A nanobody against the FMN reductase NtaB

A tyrosine on a strand of the target marks this binding site, with a glutamate as its neighbor and a helix bearing leucines close by. The target is the FMN reductase (NADH) NtaB from Alphaproteobacteria, and the binder is a nanobody (VHH). Every complex described here is a model, and every binding outcome is computed rather than measured.

Target sequence: MKTVTPGPGSERSYRDALGRFATGVTVVTTAGPDGPMAITANSFSSLSLDPPLVLWAPAKSSRRYQLFCDTPRFAIHVLADDQLPVALHFARTGHDFAPMDWEVGPDGLPLLRHFAARFDCTRHDVHDGGDHAIVVGRVNDVTIGDADPLVFANGEYGRFSLGL

Starting nanobody: EVQLVESGGGLVQPGRSLTLSCAASGFTFGIDAMGWYRQAPGKQRELVAAISRSLANYADSVKGRFTISRDNAKNSIYLQMNSLRPEDTALYYCAAEDIRKQKAYWGQGTQVTVSS

This is the structural model for those sequences.
């Protein structure tokens, strides 16, 4: 058992600890002034059932940060377990939707057609979160896909398994 | 800062093999996934193969011919390219991803040319 104080020199241990909490992997999309924009993140969390609120956290170091803080509408796509390529793609670029199967929704929101689940949101609030912001979304609609989610844990991408 | 260094490119005849290598330095565990992209003249850069610690994915055009592997102790990945075709000619880039910083890093690229 190991105890560390977060800070310079212990970043690896802190990231190891964060990795003990398994997450899904998401791609968040929005309409930008120069076309659709997306970003890969694993910071998604449920927040409230009534009203239906979720959150995620764009990184301040990302060139995409300000758009995602300012946008009034966004969609959070929980990726399916065969979508590691999509996760890597939108870590690299926010603008290139050409290789993706996507559509523009009725209100202009860019939507991927494949996912484990999709949360269509109106921005509810934005809070400072240190080197990230906390973006709270009010969920207008949710769409549930058939696929199991892509999992991120212990610094590793993986699949959901029902085994014990 | 993160530095990615590719090697192993070159000129080869169709049907032959090459192995590309990429080593990451400048951080030790912030790399959550790595991959190979390629860009042919006049085309968009495309994903060829990606690997986390254990999960690999491939573009359809290279499945069965290319194999990505990762040495996590060395923060290095390899692309074994078998049965090379002229359409595999491209500049091949190594990439690494830090999901928590929402950031990707790129190498300078290594040229692969497949011609008779």
């Amino acid at each position: 058992m190991k105890t560390v104080t977060p800070g310079p020199g212990s970043e690896r241990s802190y990231r190891d600890a964060l990795g003990r909490f398994a997450t899904g992997v998401t791609v968040v999309t929005t309409a930008g002034p120069d076309g659709p924009m997306a970003i890969t993140a694993n910071s998604f969390s449920s927040l409230s059932l009534d009203p239906p609120l979720v959150l995620w956290a764009p990184a301040k170091s990302s060139r995409r940060y300000q758009l995602f803080c300012d946008t009034p509408r966004f969609a959070i796509h929980v990726l399916a377990d065969d979508q590691l390529p999509v996760a890597l793609h939108f870590a690299r670029t926010g603008h290139d939707f050409a290789p993706m199967d996507w559509e523009v929704g009725p209100d202009g929101l860019p939507l991927l057609r494949h996912f484990a689940a999709r949360f269509d949101c109106t921005r509810h609030d934005v809070h400072d979160g240190g080197d990230h912001a906390i973006v709270v979304g009010r969920v207008n609609d949710v769409t549930i896909g058939d696929a199991d989610p892509l999992v991120f844990a212990n610094g590793e991408y993986g699949r959901f398994s029902l085994g014990l | 800062e993160v530095q990615l260094v590719e090697s192993g490119g070159g000129l080869v005849q169709p049907g032959r093999s090459l192995t590309l290598s990429c080593a990451a330095s400048g951080f030790t565990f912030g790399i959550d996934a790595m991959g190979w992209y390629r860009q042919a003249p006049g085309k968009q850069r495309e994903l060829v193969a990606a690997i986390s610690r254990s999960l690999a994915n491939y573009a359809d055009s290279v499945k069965g011919r290319f194999t990505i592997s990762r040495d996590n102790a060395k923060n290095s990945i390899y692309l074994q390219m078998n049965s090379l075709r002229p359409e595999d000619t491209a500049l091949y880039y190594c990439a690494a991803e830090d999901i928590r910083k929402q950031k990707a890093y790129w190498g300078q690229g290594t040229q692969v040319t497949v011609s008779s």

Numbering runs sequentially along each chain and follows no antibody scheme. Each step mutates the incumbent, the best nanobody so far, and is compared with it. Mutations carry forward only when a variant becomes the incumbent.

The first step is Gln102Trp, in CDR3. The glutamine lies against target Ile39, Ala41, Pro58 and Ala59 and hydrogen-bonds to the backbone of Ala57 and Ala59. The variant is predicted to associate far less readily than the incumbent. No reliable placement on the target emerges, perhaps because the indole is too large and cannot replace the amide's bonds.

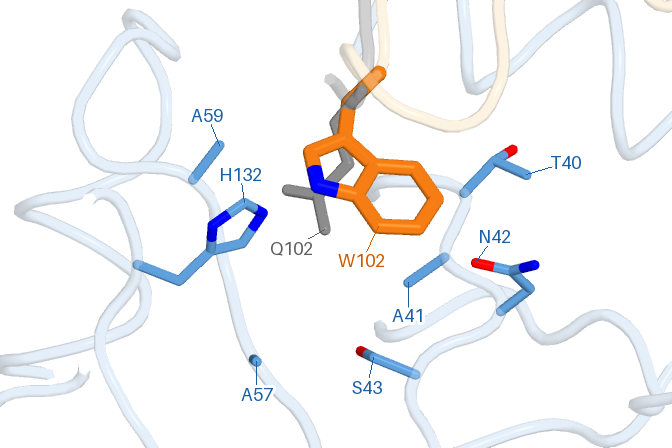
Gln102Trp near target Ala41, Ala57 and Ala59, with the old side chain gray, the new one orange and target residues blue. Here and below, any dashes link polar atoms that lie close in one sampled model; the text follows the consensus of the predictions, so the two can differ.

Gln102Val replaces the same backbone-bonded glutamine with a short, branched side chain. Due to this mutation, the predicted interaction is severely undermined. Again the binder finds no dependable pose, which suggests that avoiding bulk is not enough and that reach and polarity matter too.

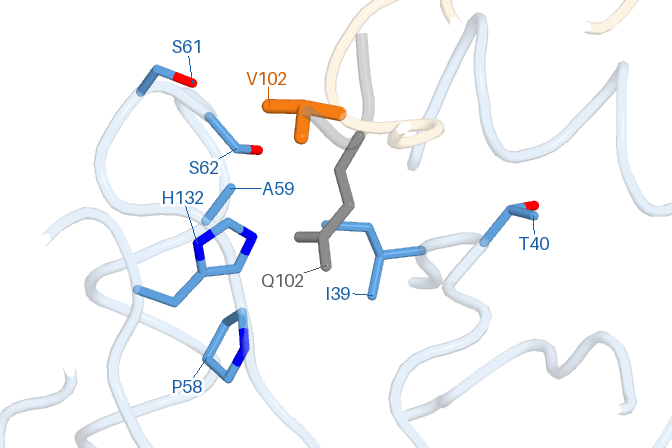
Gln102Val, laid onto the earlier design's pose, near target Ile39, Pro58 and Ala59.

Arg100Gly removes a CDR3 side chain that rests on target Leu18. The prediction classes it as affinity-reducing. The backbone hydrogen bond to target His132 survives, but the Leu18 contact goes, and contacts shift along the target's leucine-bearing helix. Lost packing and a looser loop are plausible causes.

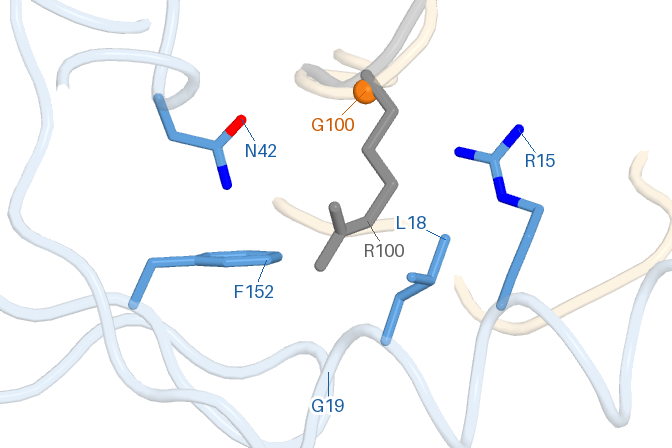
Arg100Gly near target Arg15, Leu18 and Gly19.

Gln102Glu exchanges the amide that bonds to target Ala57 and Ala59 for a carboxylate of similar shape. This variant is expected to associate less readily than the incumbent. It keeps the packing and the Ala59 bond but loses the bond to Ala57, probably because a carboxylate cannot donate a hydrogen to a backbone carbonyl.

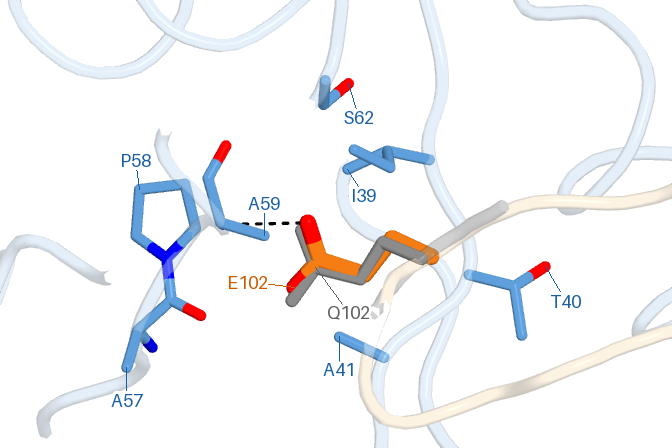
Gln102Glu among target Ile39, Ala57, Pro58 and Ala59.

Ala104Gly takes the methyl group from a CDR3 residue that touches target Arg92. As a result, the modelled interaction is reinforced, and the variant becomes the incumbent. Gly104 makes a backbone-to-backbone hydrogen bond with target Ala91, as if losing the methyl lets the chains draw together. Among other shifts, binder Arg53 gains a salt bridge to target Asp16 and a backbone bond to Gly155, which may contribute.

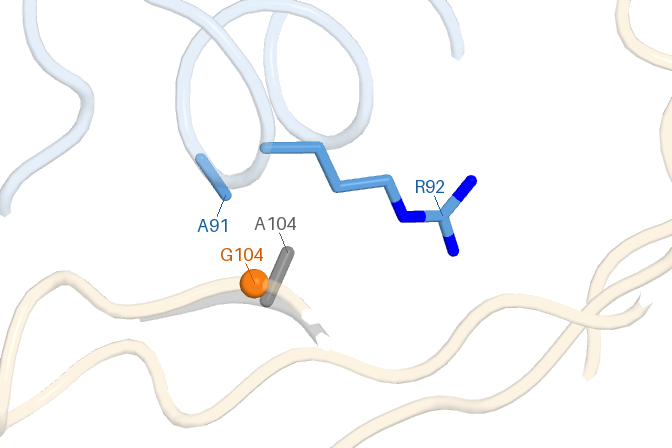
Ala104Gly beside target Ala91 and Arg92.

Glu97Met alters a CDR3 residue that, in the incumbent, lies on target Leu88 and Ala91 and forms a salt bridge with Arg92. It is computed to be affinity-enhancing and is carried forward. Met97 gives up the salt bridge and contacts target Ala87, Leu88, Ala91 and Tyr157. Binder Asp32 gains a hydrogen bond to that tyrosine, while binder Arg53 loses its two recent bonds. This largely nonpolar patch seems to suit a flexible hydrophobic chain better than a charge.

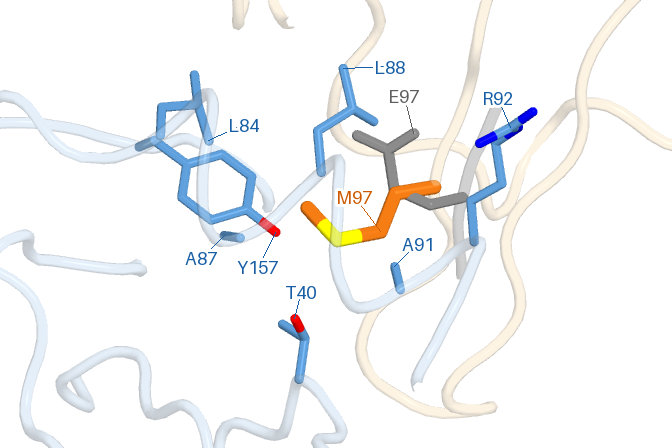
Glu97Met among target Ala87, Leu88, Ala91, Arg92 and Tyr157.

Gly104Asn adds a side chain where the binder's backbone bonds to target Ala91. The variant is predicted to associate much less readily than the incumbent. Asn104 touches target Ala91 and Arg92, but the backbone bond is gone, consistent with a side chain holding the two main chains apart.

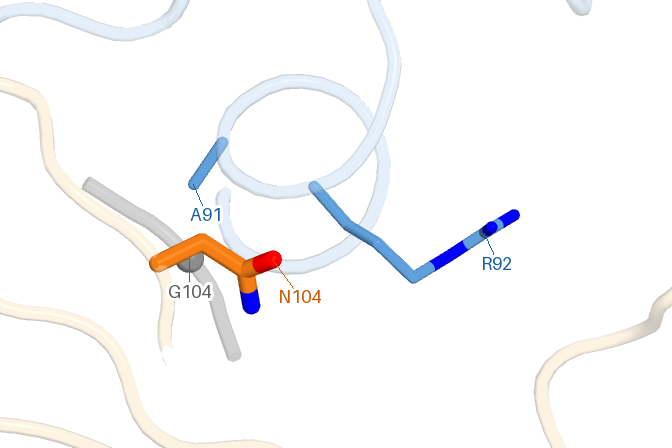
Gly104Asn beside target Ala91 and Arg92.

Ala50Arg, in CDR2, replaces a small residue seated on target Leu84 and Pro85. Owing to the mutation, the computed interaction is greatly weakened. The arginine keeps only Leu84, and the framework residues Tyr37, Gln44 and Leu47 lose contacts with the target, although CDR2 gains some. A long, charged chain probably fits this nonpolar spot poorly and displaces the binder.

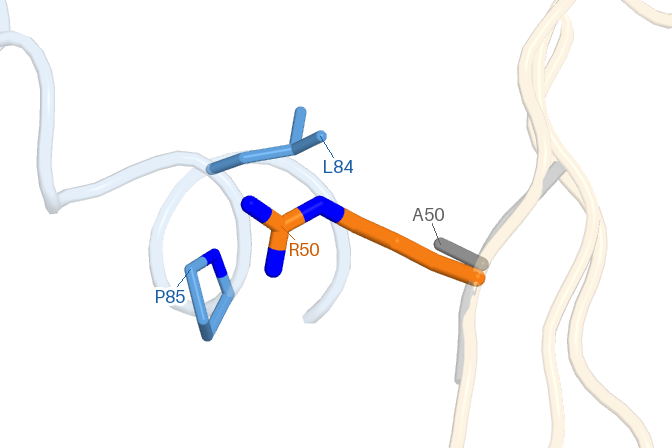
Ala50Arg near target Leu84 and Pro85, with the old binder laid onto the new pose.

Gly35Ile enlarges a CDR1 residue that only grazes target Leu88. The prediction marks it as strongly affinity-reducing. Ile35 does pack against Leu88, but among other rearrangements binder Tyr37 loses its hydrogen bond to the backbone of target His89. The added contact apparently costs the fit around it.

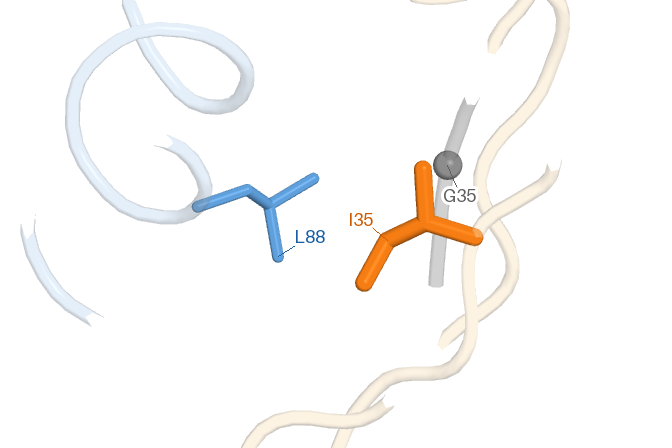
Gly35Ile beside target Leu88.

Tyr105Trp changes a CDR3 residue in marginal contact with target Arg92. The variant is expected to associate about as readily as the incumbent, which stays in place. Tryptophan is just as peripheral, so neither ring seems to contribute much.

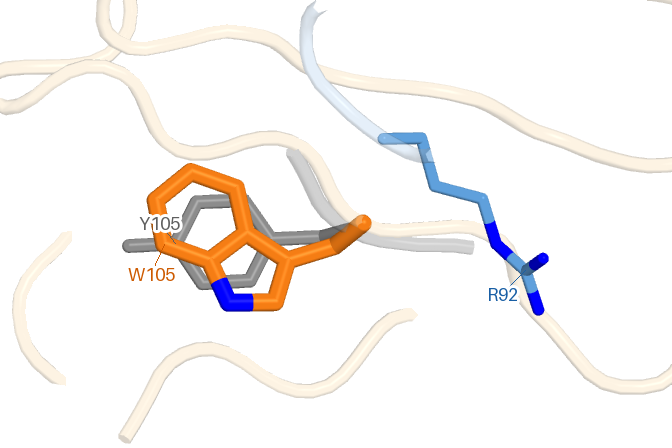
Tyr105Trp near target Arg92.

Ala33Val/Asn57Gln changes a CDR1 alanine that touches target Tyr157 and a CDR2 asparagine that touches target Asp82 and Pro85. Due to the pair, the predicted interaction is reinforced, and both mutations enter the incumbent. Val33 adds target Leu84 and Leu88 to its contacts, while Gln57 adds packing on Leu84 and hydrogen bonds to the backbone of Asp81 and Leu84. Each modest extension may close a gap, but this step cannot divide the credit.

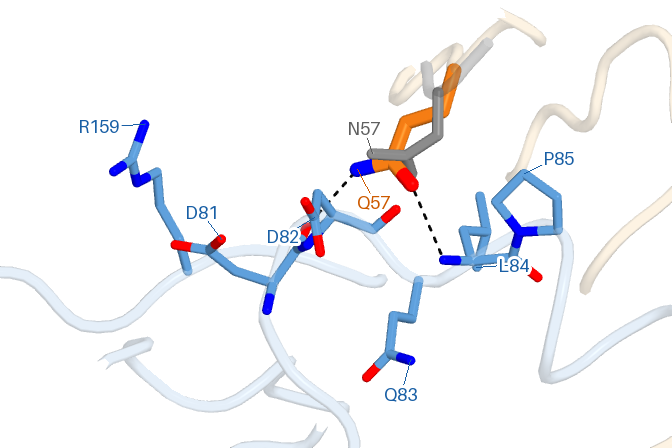
Asn57Gln near target Asp81, Asp82, Leu84 and Pro85.

Gln57Ala cuts back the glutamine that now bonds to target Asp81 and Leu84. It is computed to be affinity-reducing. Ala57 reaches only target Pro85, and binder Ala50 loses its packing as well. With Val33 still present, the result suggests that the glutamine makes a contribution of its own.

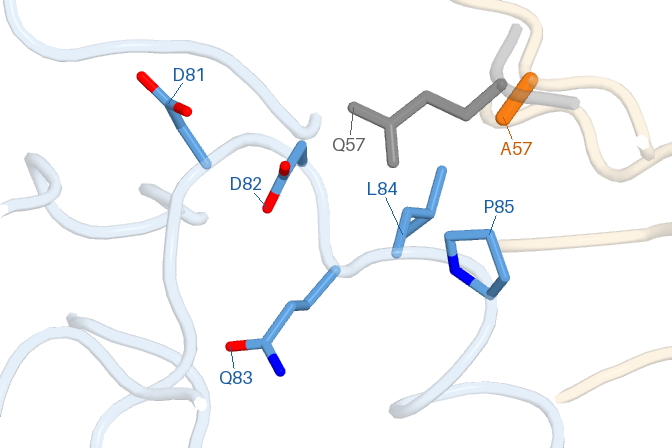
Gln57Ala beside the target stretch from Asp81 to Pro85.

Ser54Phe/Gly104Tyr replaces a CDR2 serine that bonds to target Glu156 through both backbone and side chain, along with the glycine bonded to target Ala91. The variant is predicted to associate less readily than the incumbent. Phe54 rests on target Glu156 and Tyr104 on Ala91 and Arg92, but the hydrogen bonds at both positions disappear. Either loss could outweigh a new salt bridge from binder Lys101 to target Glu11.

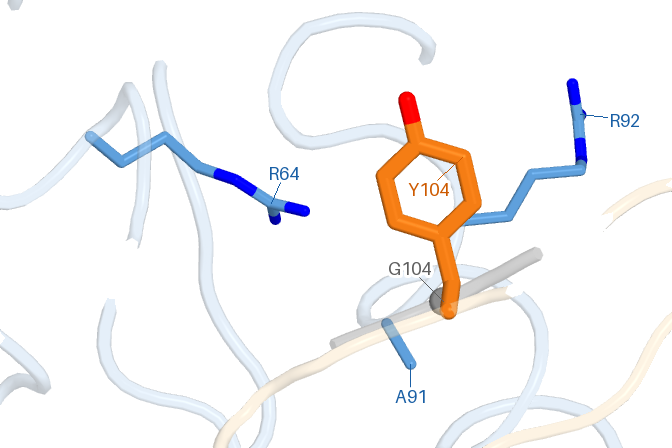
Gly104Tyr near target Arg64, Ala91 and Arg92.

Gln57Lys puts a charged amine in place of the amide that holds the target backbone at Asp81 and Leu84. With this change, the modelled interaction is severely undermined. Lys57 touches target Asp82 and Pro85 but makes neither hydrogen bond, and no salt bridge appears. Length alone seems insufficient, and an unpaired charge may add a penalty.

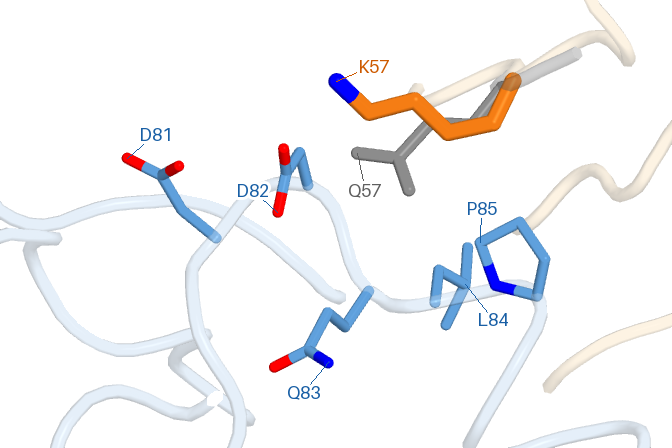
Gln57Lys near target Asp81, Asp82, Leu84 and Pro85.

Arg53Tyr/Leu55Tyr alters two CDR2 residues, an arginine bonded to target Gly155 and Glu156 and a leucine lying against target Leu84 and Tyr157. The pair is predicted to be affinity-reducing. Tyr53 loses the hydrogen bond to Gly155, while Tyr55 leaves Leu84 and bonds to target Arg159 and the backbone of Asp81. With gains as well as losses, the contacts do not clearly explain the result.

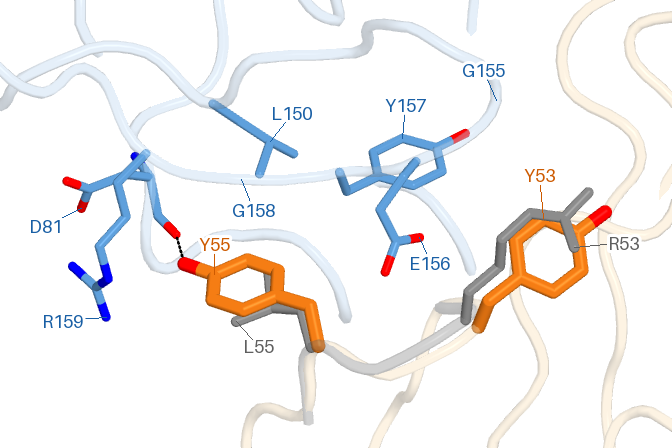
Arg53Tyr/Leu55Tyr near target Asp81, Gly155, Glu156, Tyr157 and Arg159.

Asp32Leu/Gln102Ile replaces a CDR1 aspartate that touches target Phe152 and bonds to Tyr157, together with the glutamine bonded to target Ala57 and Ala59. The variant is expected to associate far less readily than the incumbent. Leu32 keeps the packing without the bond, and Ile102 trades all the glutamine's contacts for target Thr40 and Ala91. Earlier steps make position 102 a likely cause, though Leu32 may share the blame.

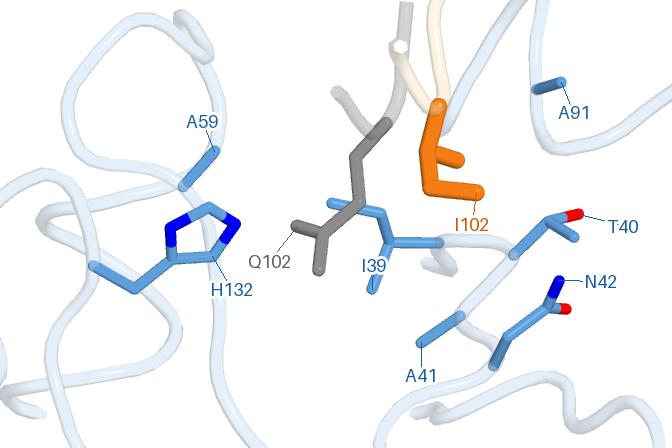
Gln102Ile near target Ile39, Thr40, Ala59 and Ala91.

Phe29Trp/Arg100Ile changes a CDR1 ring lying across target Glu11, Arg12 and Arg15, and the CDR3 arginine lying along target Arg15 and Leu18. Due to these mutations, the predicted interaction is undermined. Both new side chains pack only against Arg15, although the backbone bond to target His132 persists. Removing a positive charge near Arg15 apparently fails to repay the lost packing, but the two effects cannot be separated.

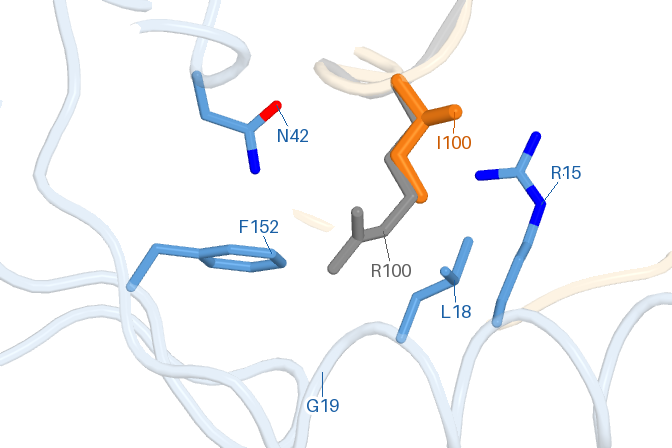
Arg100Ile near target Arg15, Leu18 and Phe152.

The best design overall carries Ala33Val/Asn57Gln/Glu97Met/Ala104Gly. It is predicted to bind far better than the starting nanobody, and its interface is modelled with confidence.

Final nanobody: EVQLVESGGGLVQPGRSLTLSCAASGFTFGIDVMGWYRQAPGKQRELVAAISRSLAQYADSVKGRFTISRDNAKNSIYLQMNSLRPEDTALYYCAAMDIRKQKGYWGQGTQVTVSS

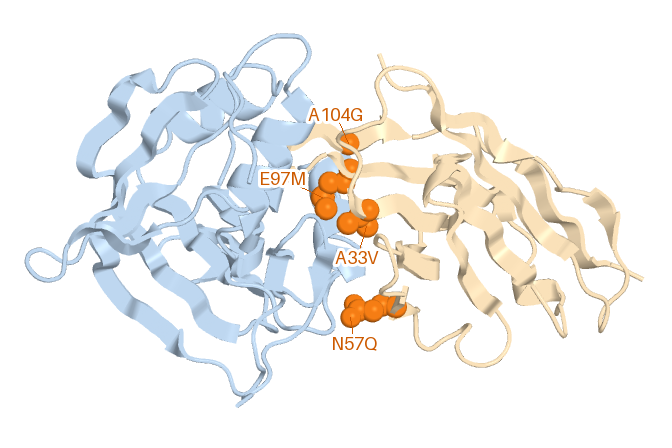
The whole final complex, with the target pale blue, the binder pale orange and the side chains that differ from the start as orange spheres.

The predictions favor a binder that covers target Leu84, Pro85, Leu88, Ala91 and Tyr157 with closely fitting nonpolar side chains, here Val33, Ala50, Leu55 and Met97. Where the target offers bare backbone, they favor glutamine at binder positions 57 and 102, whose amide can both donate and accept hydrogen bonds, and glycine at 104, which appears to let the main chains meet. They also favor the long Arg100 against target Leu18 and, on the weaker evidence of paired mutations, keeping binder Phe29 and the hydrogen bonds from Asp32, Arg53 and Ser54 to the target stretch from Gly155 to Tyr157.

They disfavor bulk at binder position 35, a large charged residue at 50, a side chain at 104, and charged or nonpolar replacements for either glutamine. On this surface, an added contact is seldom predicted to pay if it costs a hydrogen bond to the target's backbone.